# Reading a Helical Binder Against an HxlR-Family Regulator

The target is a transcriptional regulator of the HxlR family from a Lokiarchaeota archaeon; proteins of this family typically bind DNA through a winged helix-turn-helix fold. The binder is an 80-residue miniprotein. Structures and changes in binding alike are computed here, not measured, so whether any of these designs really binds is unknown.

Target sequence: MVQTPSQAKKRDQPQDTSQETPLHWHCVKHSNAATCDSDCSFHELLGLFSKTHALPIVRQLLLTEKLRFNELLEKVGGSPKTLTSRLRDLEQFGLITRAVFNEVPIRVEYSLTTPGKELEDLFERMAIWIRKWRTKSSQ

Starting design: SKLSKEELKAIADELEAAYESTPDPELAEEAAELLNVAYEQYEEADEDDVEEDGDEYFGESPEETIRRHKEIIARYAAAQ

Predicted complex (target, then binder):
Amino acid sequence: MVQTPSQAKKRDQPQDTSQETPLHWHCVKHSNAATCDSDCSFHELLGLFSKTHALPIVRQLLLTEKLRFNELLEKVGGSPKTLTSRLRDLEQFGLITRAVFNEVPIRVEYSLTTPGKELEDLFERMAIWIRKWRTKSSQ
Amino acid sequence: SKLSKEELKAIADELEAAYESTPDPELAEEAAELLNVAYEQYEEADEDDVEEDGDEYFGESPEETIRRHKEIIARYAAAQ
């Protein structure tokens, strides 16, 4: 019974795609700018990351490959409502995945997708950059 | 036999109250996990049912969520 009768109610994630080279966040190469929000996807990512809990969730999942909902709630804080909403935003953006296990009590787990794991490099570079400049400017 | 958005909201409201009021950390964890499930089911529920409450207390197939919800409340009441 606690076996996973339906192994994973996982939502599909966007498949990784060919990497074109929009070297700028102003993508002018796509004539379908209205349907190609991929250049606007950076703006959407910034908006997502500005929401409460979004970055802390990603950082916790980078530190621990898989976390239960209650572990995220304990480590990140917030309310169950707000945390669930943010997790849904991250999942719909394709950065995390959710698995539900029908146990008693029910168990919900989250982990990073492959694109989500690639954020580690970006965060590391940002951490190096801010450490360098914050030490100078905070004085 | 799916729960409507309104029924899910009512369940979530009770689970939030239990989550916020219980001194038992184990019950709080159970309530939080159920809240996550209820909120996700809310997003999946049909919008046609969102304002209808005709079967507000259905009593039908919402077996897992309702039973766990009542079970959590019963545990809390027994712990006093």

In the starting model, the binder's second helix supplies most of the interface. E33 forms a salt bridge with the target's R68 and hydrogen bonds to N70 and the backbone of V108. N36 sits against F69 and hydrogen bonds to T84, R98 and Y110. E40 forms a salt bridge with R88, and E43 lies against the same arginine. Y39 covers P80, K81 and T84, L35 also meets P80, and Y19 on helix 1 reaches L73 and P80. The site thus mixes positive charge with greasy patches. Each variant below is built from the working design, the best found up to that point.

1. The first variant combines Y19F + E29D + N36Q. Y19, on helix 1, touches the target's L73 and P80. E29 and N36 are on helix 2: E29 contacts N70 and hydrogen bonds to it through its own backbone, while N36 meets F69 and hydrogen bonds to T84, R98 and Y110. The effect of Y19F + E29D + N36Q on binding, judged against the working design, is predicted to be a large reduction. The model no longer settles on a reliable placement, so no new contacts can be read. The swaps look conservative, and which of them does the harm cannot be told. The working design is unchanged.

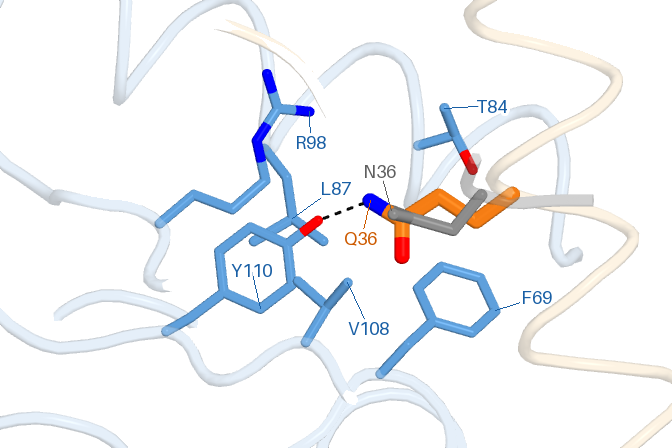
N36Q, with the old side chain in gray, the new one in orange and target residues F69, T84, L87, R98, V108 and Y110 in blue. In every panel, a dashed line is a polar contact in that particular model; the discussion ignores those that don't recur across predictions.

2. Next comes Y19S + E33M + Y39R. Y19 touches L73 and P80; on helix 2, E33 holds the target's R68 and N70, and Y39 covers P80, K81 and T84. Next to the working design, the Y19S + E33M + Y39R variant is predicted to bind far worse. Again the binder has no dependable position on the target. One plausible contributor is E33M, since methionine has no charge to pair with R68, but the three mutations are not separated. The working design stays in place.

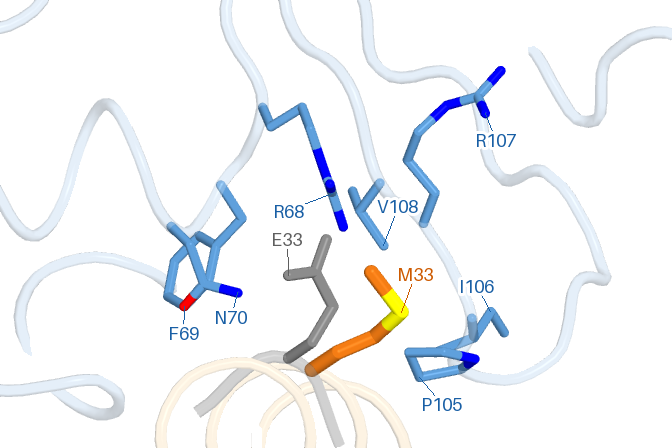
E33M, with the variant laid onto the earlier design's pose, near target residues R68, F69, N70, P105, I106, R107 and V108.

3. E44W changes a helix 2 residue that has no steady contact with the target. The short version for E44W: likely worse binding. The new tryptophan only grazes K81, while E33 loses its hydrogen bond to the backbone of V108 and Y39 loses its contact with P80. Perhaps the bulky ring disturbs its neighbors without earning a firm contact of its own. The mutation is not kept.

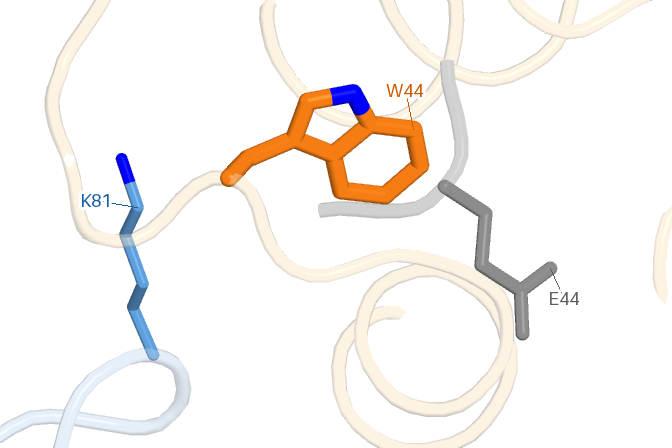
E44W, with the old binder laid onto the new pose, near target residue K81.

4. E40K reverses a charge in the middle of helix 2. E40 touches T84 and R98 and forms a salt bridge with R88, although the target's E91, also negative, is close by. The effect of E40K on binding, judged against the working design, is predicted to be a large reduction. No trustworthy pose remains. The likely reason is charge: lysine would face R88 and R98 with like charge where glutamate attracted them. E40 is retained.

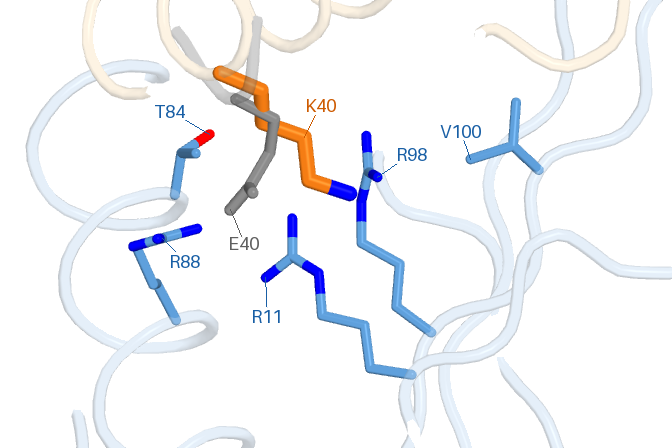
E40K, with the variant laid onto the earlier design's pose, near target residues R11, T84, R88, R98 and V100.

5. The same reversal returns in Y39L + E40K + E44T, all on helix 2. Y39 covers P80, K81 and T84, E40 pairs with R88, and E44 has no steady contact. Next to the working design, the Y39L + E40K + E44T variant is predicted to bind far worse. The model gives no clear docking. E40K alone gave a similar result, so it probably contributes here, but the shares of Y39L and E44T remain unknown. Nothing is carried forward.

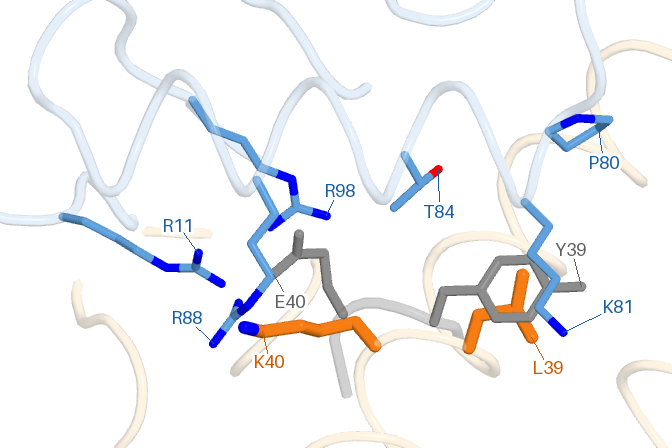
Y39L and E40K, with the variant laid onto the earlier design's pose, near target residues R11, P80, K81, T84, R88 and R98.

6. E29R + Y39R + E64D alters two helix 2 residues and one on helix 3. E29 meets N70, partly through its backbone; Y39 covers P80, K81 and T84; E64 has no steady contact. The short version for E29R + Y39R + E64D: likely much worse binding. The binding pose is lost from the prediction. Y39R may hurt by placing a positive charge beside K81, though the mutations were made together. The working design does not change.

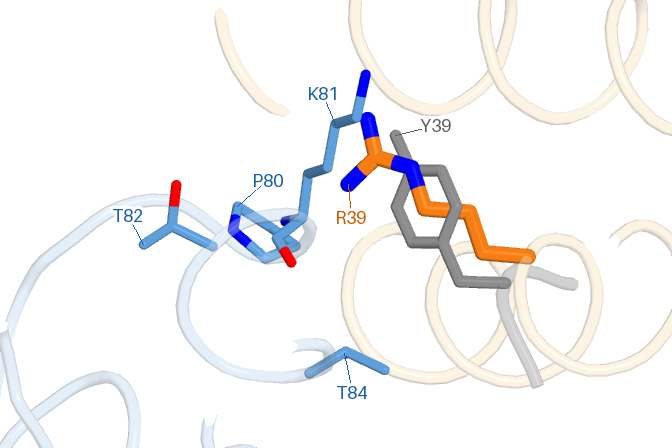
Y39R, with the variant laid onto the earlier design's pose, near target residues P80, K81, T82 and T84.

7. A74R replaces a small helix 3 residue that has no steady contact with the target. The effect of A74R on binding, judged against the working design, is predicted to be an improvement. R74 hydrogen bonds to N102 and to the backbone of E103, and E33 gains contact with V108, while Y19 gives up L73. A long, polar side chain can probably reach a loop that alanine could not. A74R joins the working design.

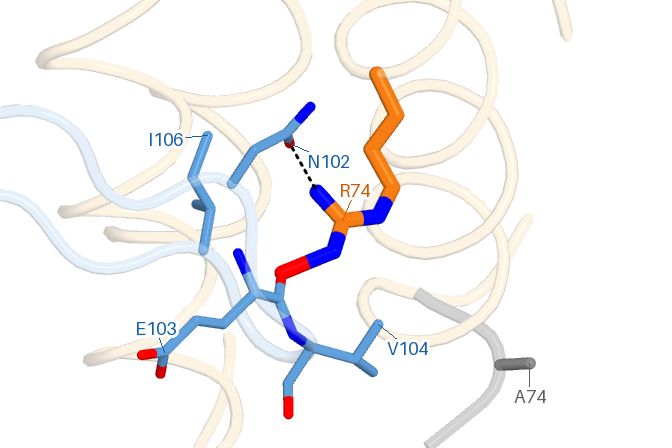
A74R, with the old binder laid onto the new pose, near target residues N102, E103, V104 and I106.

8. N36H places an aromatic ring at the center of helix 2. N36 now touches F69 and V108 and hydrogen bonds to T84, R98 and Y110. Next to the working design, the N36H variant is predicted to bind far worse. Yet H36 touches F69, T84, V108 and Y110 and keeps hydrogen bonds to T84 and Y110. E40 moves its salt bridge from R88 to R98 and gains a hydrogen bond to Y110. The hydrogen bond from position 36 to R98 is gone, but the contacts do not account for so large a drop. N36 is restored.

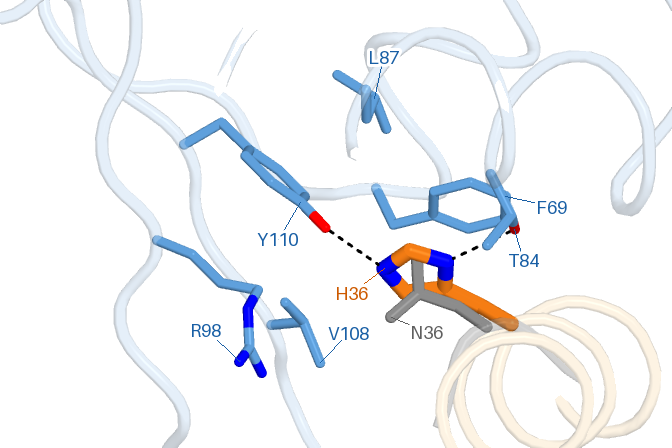
N36H, near target residues F69, T84, L87, R98, V108 and Y110.

9. E43P puts a proline in helix 2, where E43 lies against R88. The short version for E43P: likely worse binding. P43 only brushes R88, and E33 loses V108, although Y19 regains L73 and the backbone of Y39 hydrogen bonds to R88. Proline fits poorly inside a helix and carries no charge to offer an arginine, which may outweigh those gains. E43 stays.

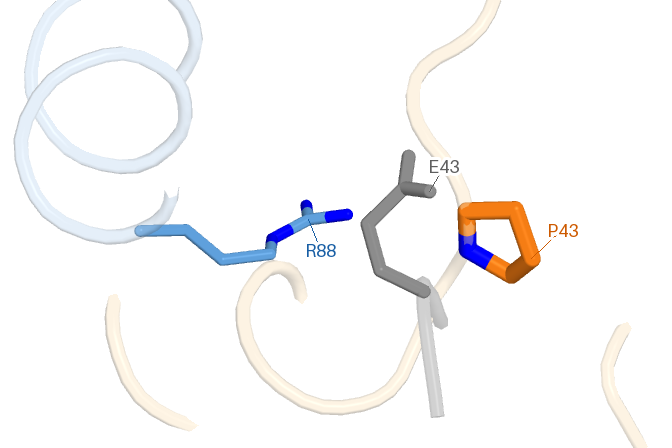
E43P, with the old binder laid onto the new pose, near target residue R88.

10. N36H + A77L pairs the histidine with a larger residue on helix 3. N36 has the contacts described above, and A77 has none that are steady. The effect of N36H + A77L on binding, judged against the working design, is predicted to be a large reduction. L77 does reach I106, and H36 and E40 make the same contacts as with N36H alone, but E33 loses its hydrogen bond to the backbone of V108. One added greasy contact does not appear to offset the cost that comes with the histidine. Neither mutation is kept.

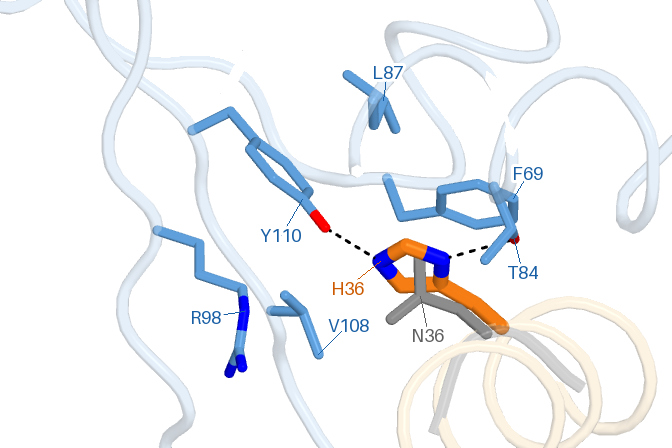
N36H, near target residues F69, T84, L87, R98, V108 and Y110.

11. A18V + N36H + I73L sets the histidine among two other changes. A18 on helix 1 and I73 on helix 3 have no steady contact with the target; N36 is as before. Next to the working design, the A18V + N36H + I73L variant is predicted to bind better. The pose shifts. H36 touches F69, T84 and Y110, hydrogen bonding to the last two; E40 pairs with R98, and E47 gains a salt bridge with R88. V18 and L73 still do not touch the target, so their help, if any, is presumably indirect. All three mutations enter the working design.

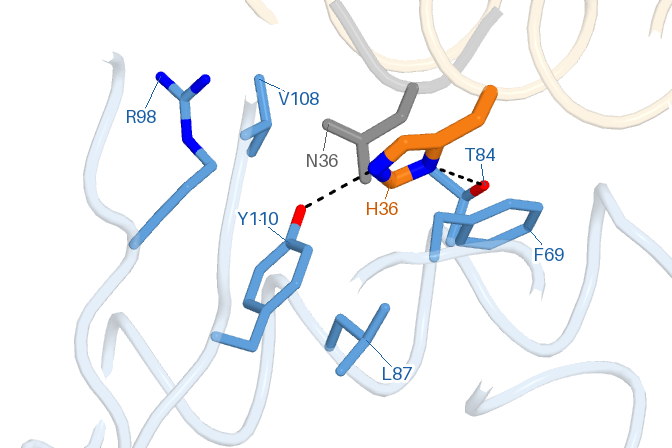
N36H, near target residues F69, T84, L87, R98, V108 and Y110.

12. E16D + E40K changes helix 1 and helix 2. E16 just reaches K81, while E40 now forms a salt bridge with R98 and a hydrogen bond to Y110. The short version for E16D + E40K: likely much worse binding. The predicted complex is no longer well defined. Lysine at position 40 would again meet arginine with like charge, which is the probable problem, though the part played by E16D is unclear. The working design is kept.

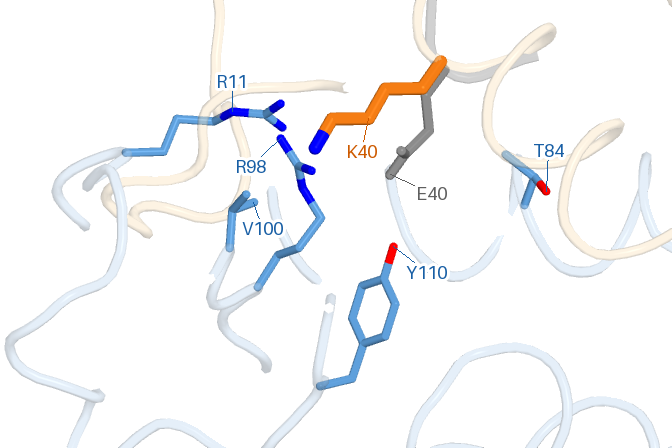
E40K, with the variant laid onto the earlier design's pose, near target residues R11, T84, R98, V100 and Y110.

13. E16Q tests that helix 1 position alone, removing the charge near K81. The effect of E16Q on binding, judged against the working design, is predicted to be a large reduction. Q16 has no steady contact; E40 takes up T84 and R88 but loses its hydrogen bond to Y110. Losing a negative charge near a lysine is a reasonable cause, though the size of the drop is surprising for so light a contact. E16 remains.

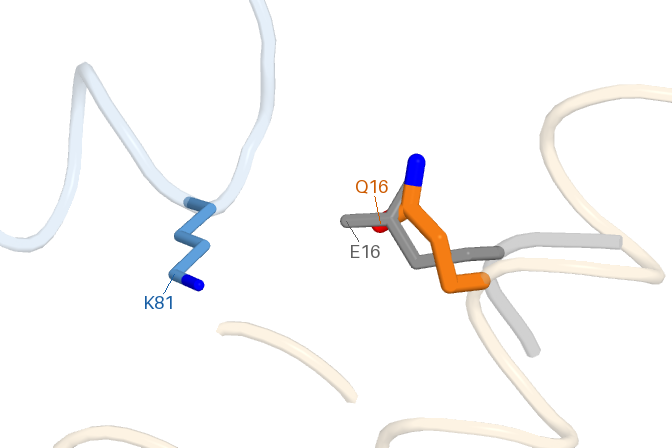
E16Q, near target residue K81.

14. E29Q + L35Q + Y57P spans helix 2 and a loop. E29 contacts N70, L35 meets P80, and Y57 touches N102. Next to the working design, the E29Q + L35Q + Y57P variant is predicted to bind far worse. Q29 and Q35 keep their contacts, but P57 loses N102, H36 loses its contact with Y110, and E40 loses its hydrogen bond to Y110. Swapping tyrosine for the smaller proline may explain the lost loop contact, but the overall drop cannot be assigned to one mutation. None is adopted.

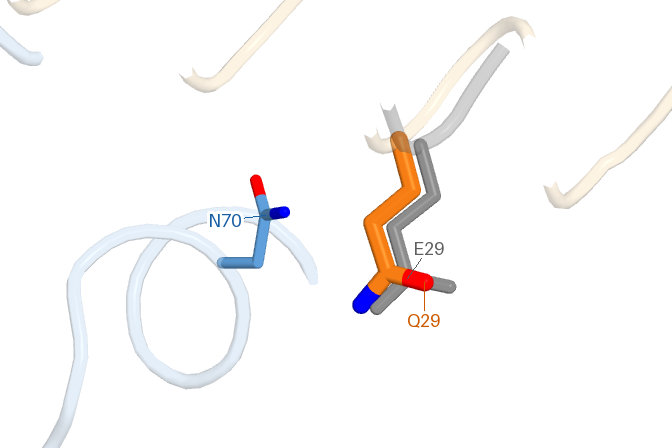
E29Q, near target residue N70.

15. E33D + L35Y + E56K changes two helix 2 residues and one in a loop. In the current pose E33 touches N70, L35 touches P80, and E56 has no steady contact. The short version for E33D + L35Y + E56K: likely much worse binding. Y35 adds K81 to P80, but D33 has only a faint hold on F69 and N70, and Y39 loses both P80 and K81. The larger Y35 may crowd Y39 off this patch. The mutations are dropped together.

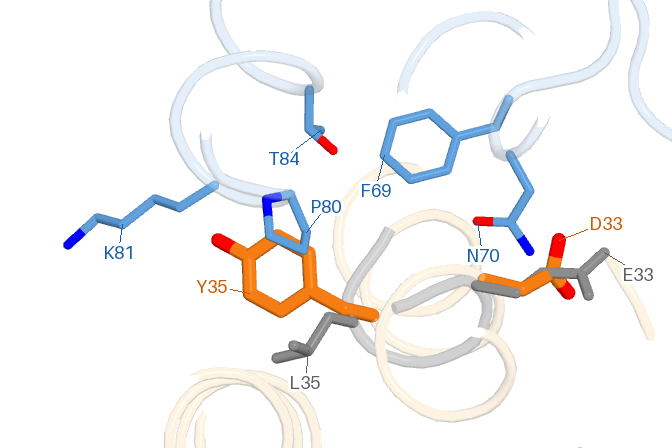
E33D and L35Y, near target residues F69, N70, P80, K81 and T84.

16. E44D + F58L shortens an acid on helix 2 and replaces an aromatic loop residue. E44 now forms a salt bridge with R98, and the backbone of F58 hydrogen bonds to R98. The effect of E44D + F58L on binding, judged against the working design, is predicted to be an improvement. The pose shifts: D44 pairs with R88 instead, and L58 lies only loosely near R98, V100 and I106. E29 and E40 each lose a contact, so the contact list does not explain the gain, nor can it be credited to either mutation. Both are carried forward.

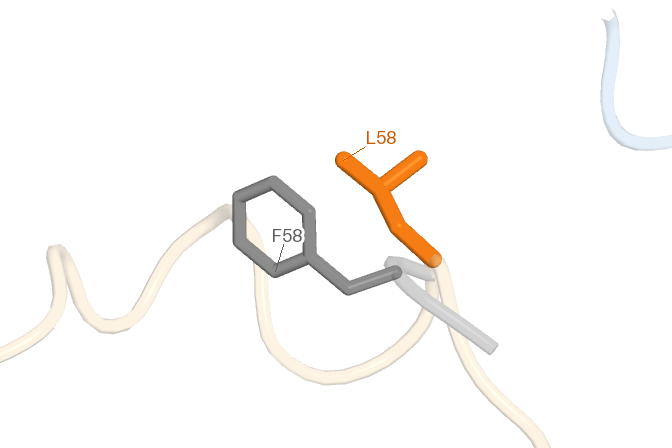
F58L, with no target residue close enough to be drawn.

17. K70R exchanges one positive residue for another on helix 3, where K70 has no steady contact. Next to the working design, the K70R variant is predicted to bind about equally well. R70 finds no steady contact either, which fits a swap that preserves charge away from the interface. K70 is kept.

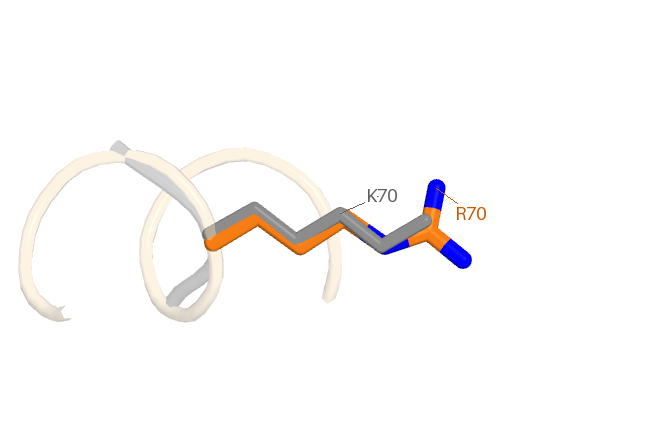
K70R, with no target residue close enough to be drawn.

The best design overall is therefore the one reached with E44D + F58L. It carries A18V, N36H, E44D, F58L, I73L and A74R, and its predicted binding is far better than that of the starting design.

Final design: SKLSKEELKAIADELEAVYESTPDPELAEEAAELLHVAYEQYEDADEDDVEEDGDEYLGESPEETIRRHKEILRRYAAAQ

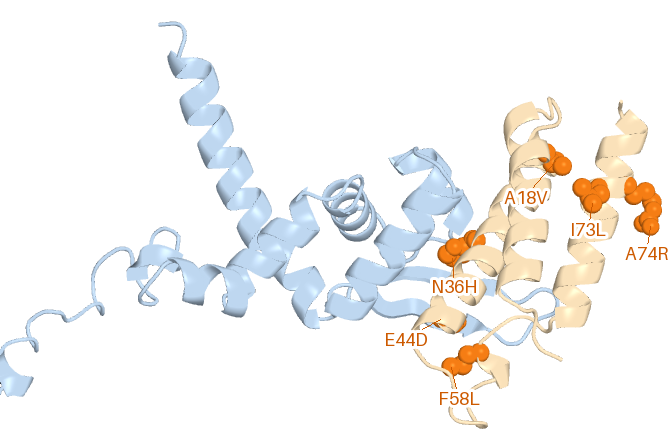
The whole final complex, with the target in pale blue, the binder in pale orange and the side chains that differ from the start as orange spheres.

What the predictions favor for this target is an acidic second helix with a few well-placed aromatic residues. In the final model, E40 pairs with the target's R98, while E43, D44 and E47 gather around R88 and E33 holds R68. Position 40 should stay acidic: lysine did badly alone and in both combinations. Position 16 favors glutamate near K81, and position 43 disfavors proline. Aspartate at 44 is promising, but it arrived with F58L; tryptophan there did worse.

Y19, L35 and Y39 cover the patch around P80, so aromatic or greasy side chains suit it. Their replacements fared poorly, but always alongside other mutations, so this advice is less certain. Histidine at 36 depends on its setting: it was favored only together with V18 and L73. Arginine at 74 helped when introduced, although its early hydrogen bonds are absent from the final interface. Above all, avoid placing positive charge against the target's arginines, and do not judge a mutation by its contact count alone.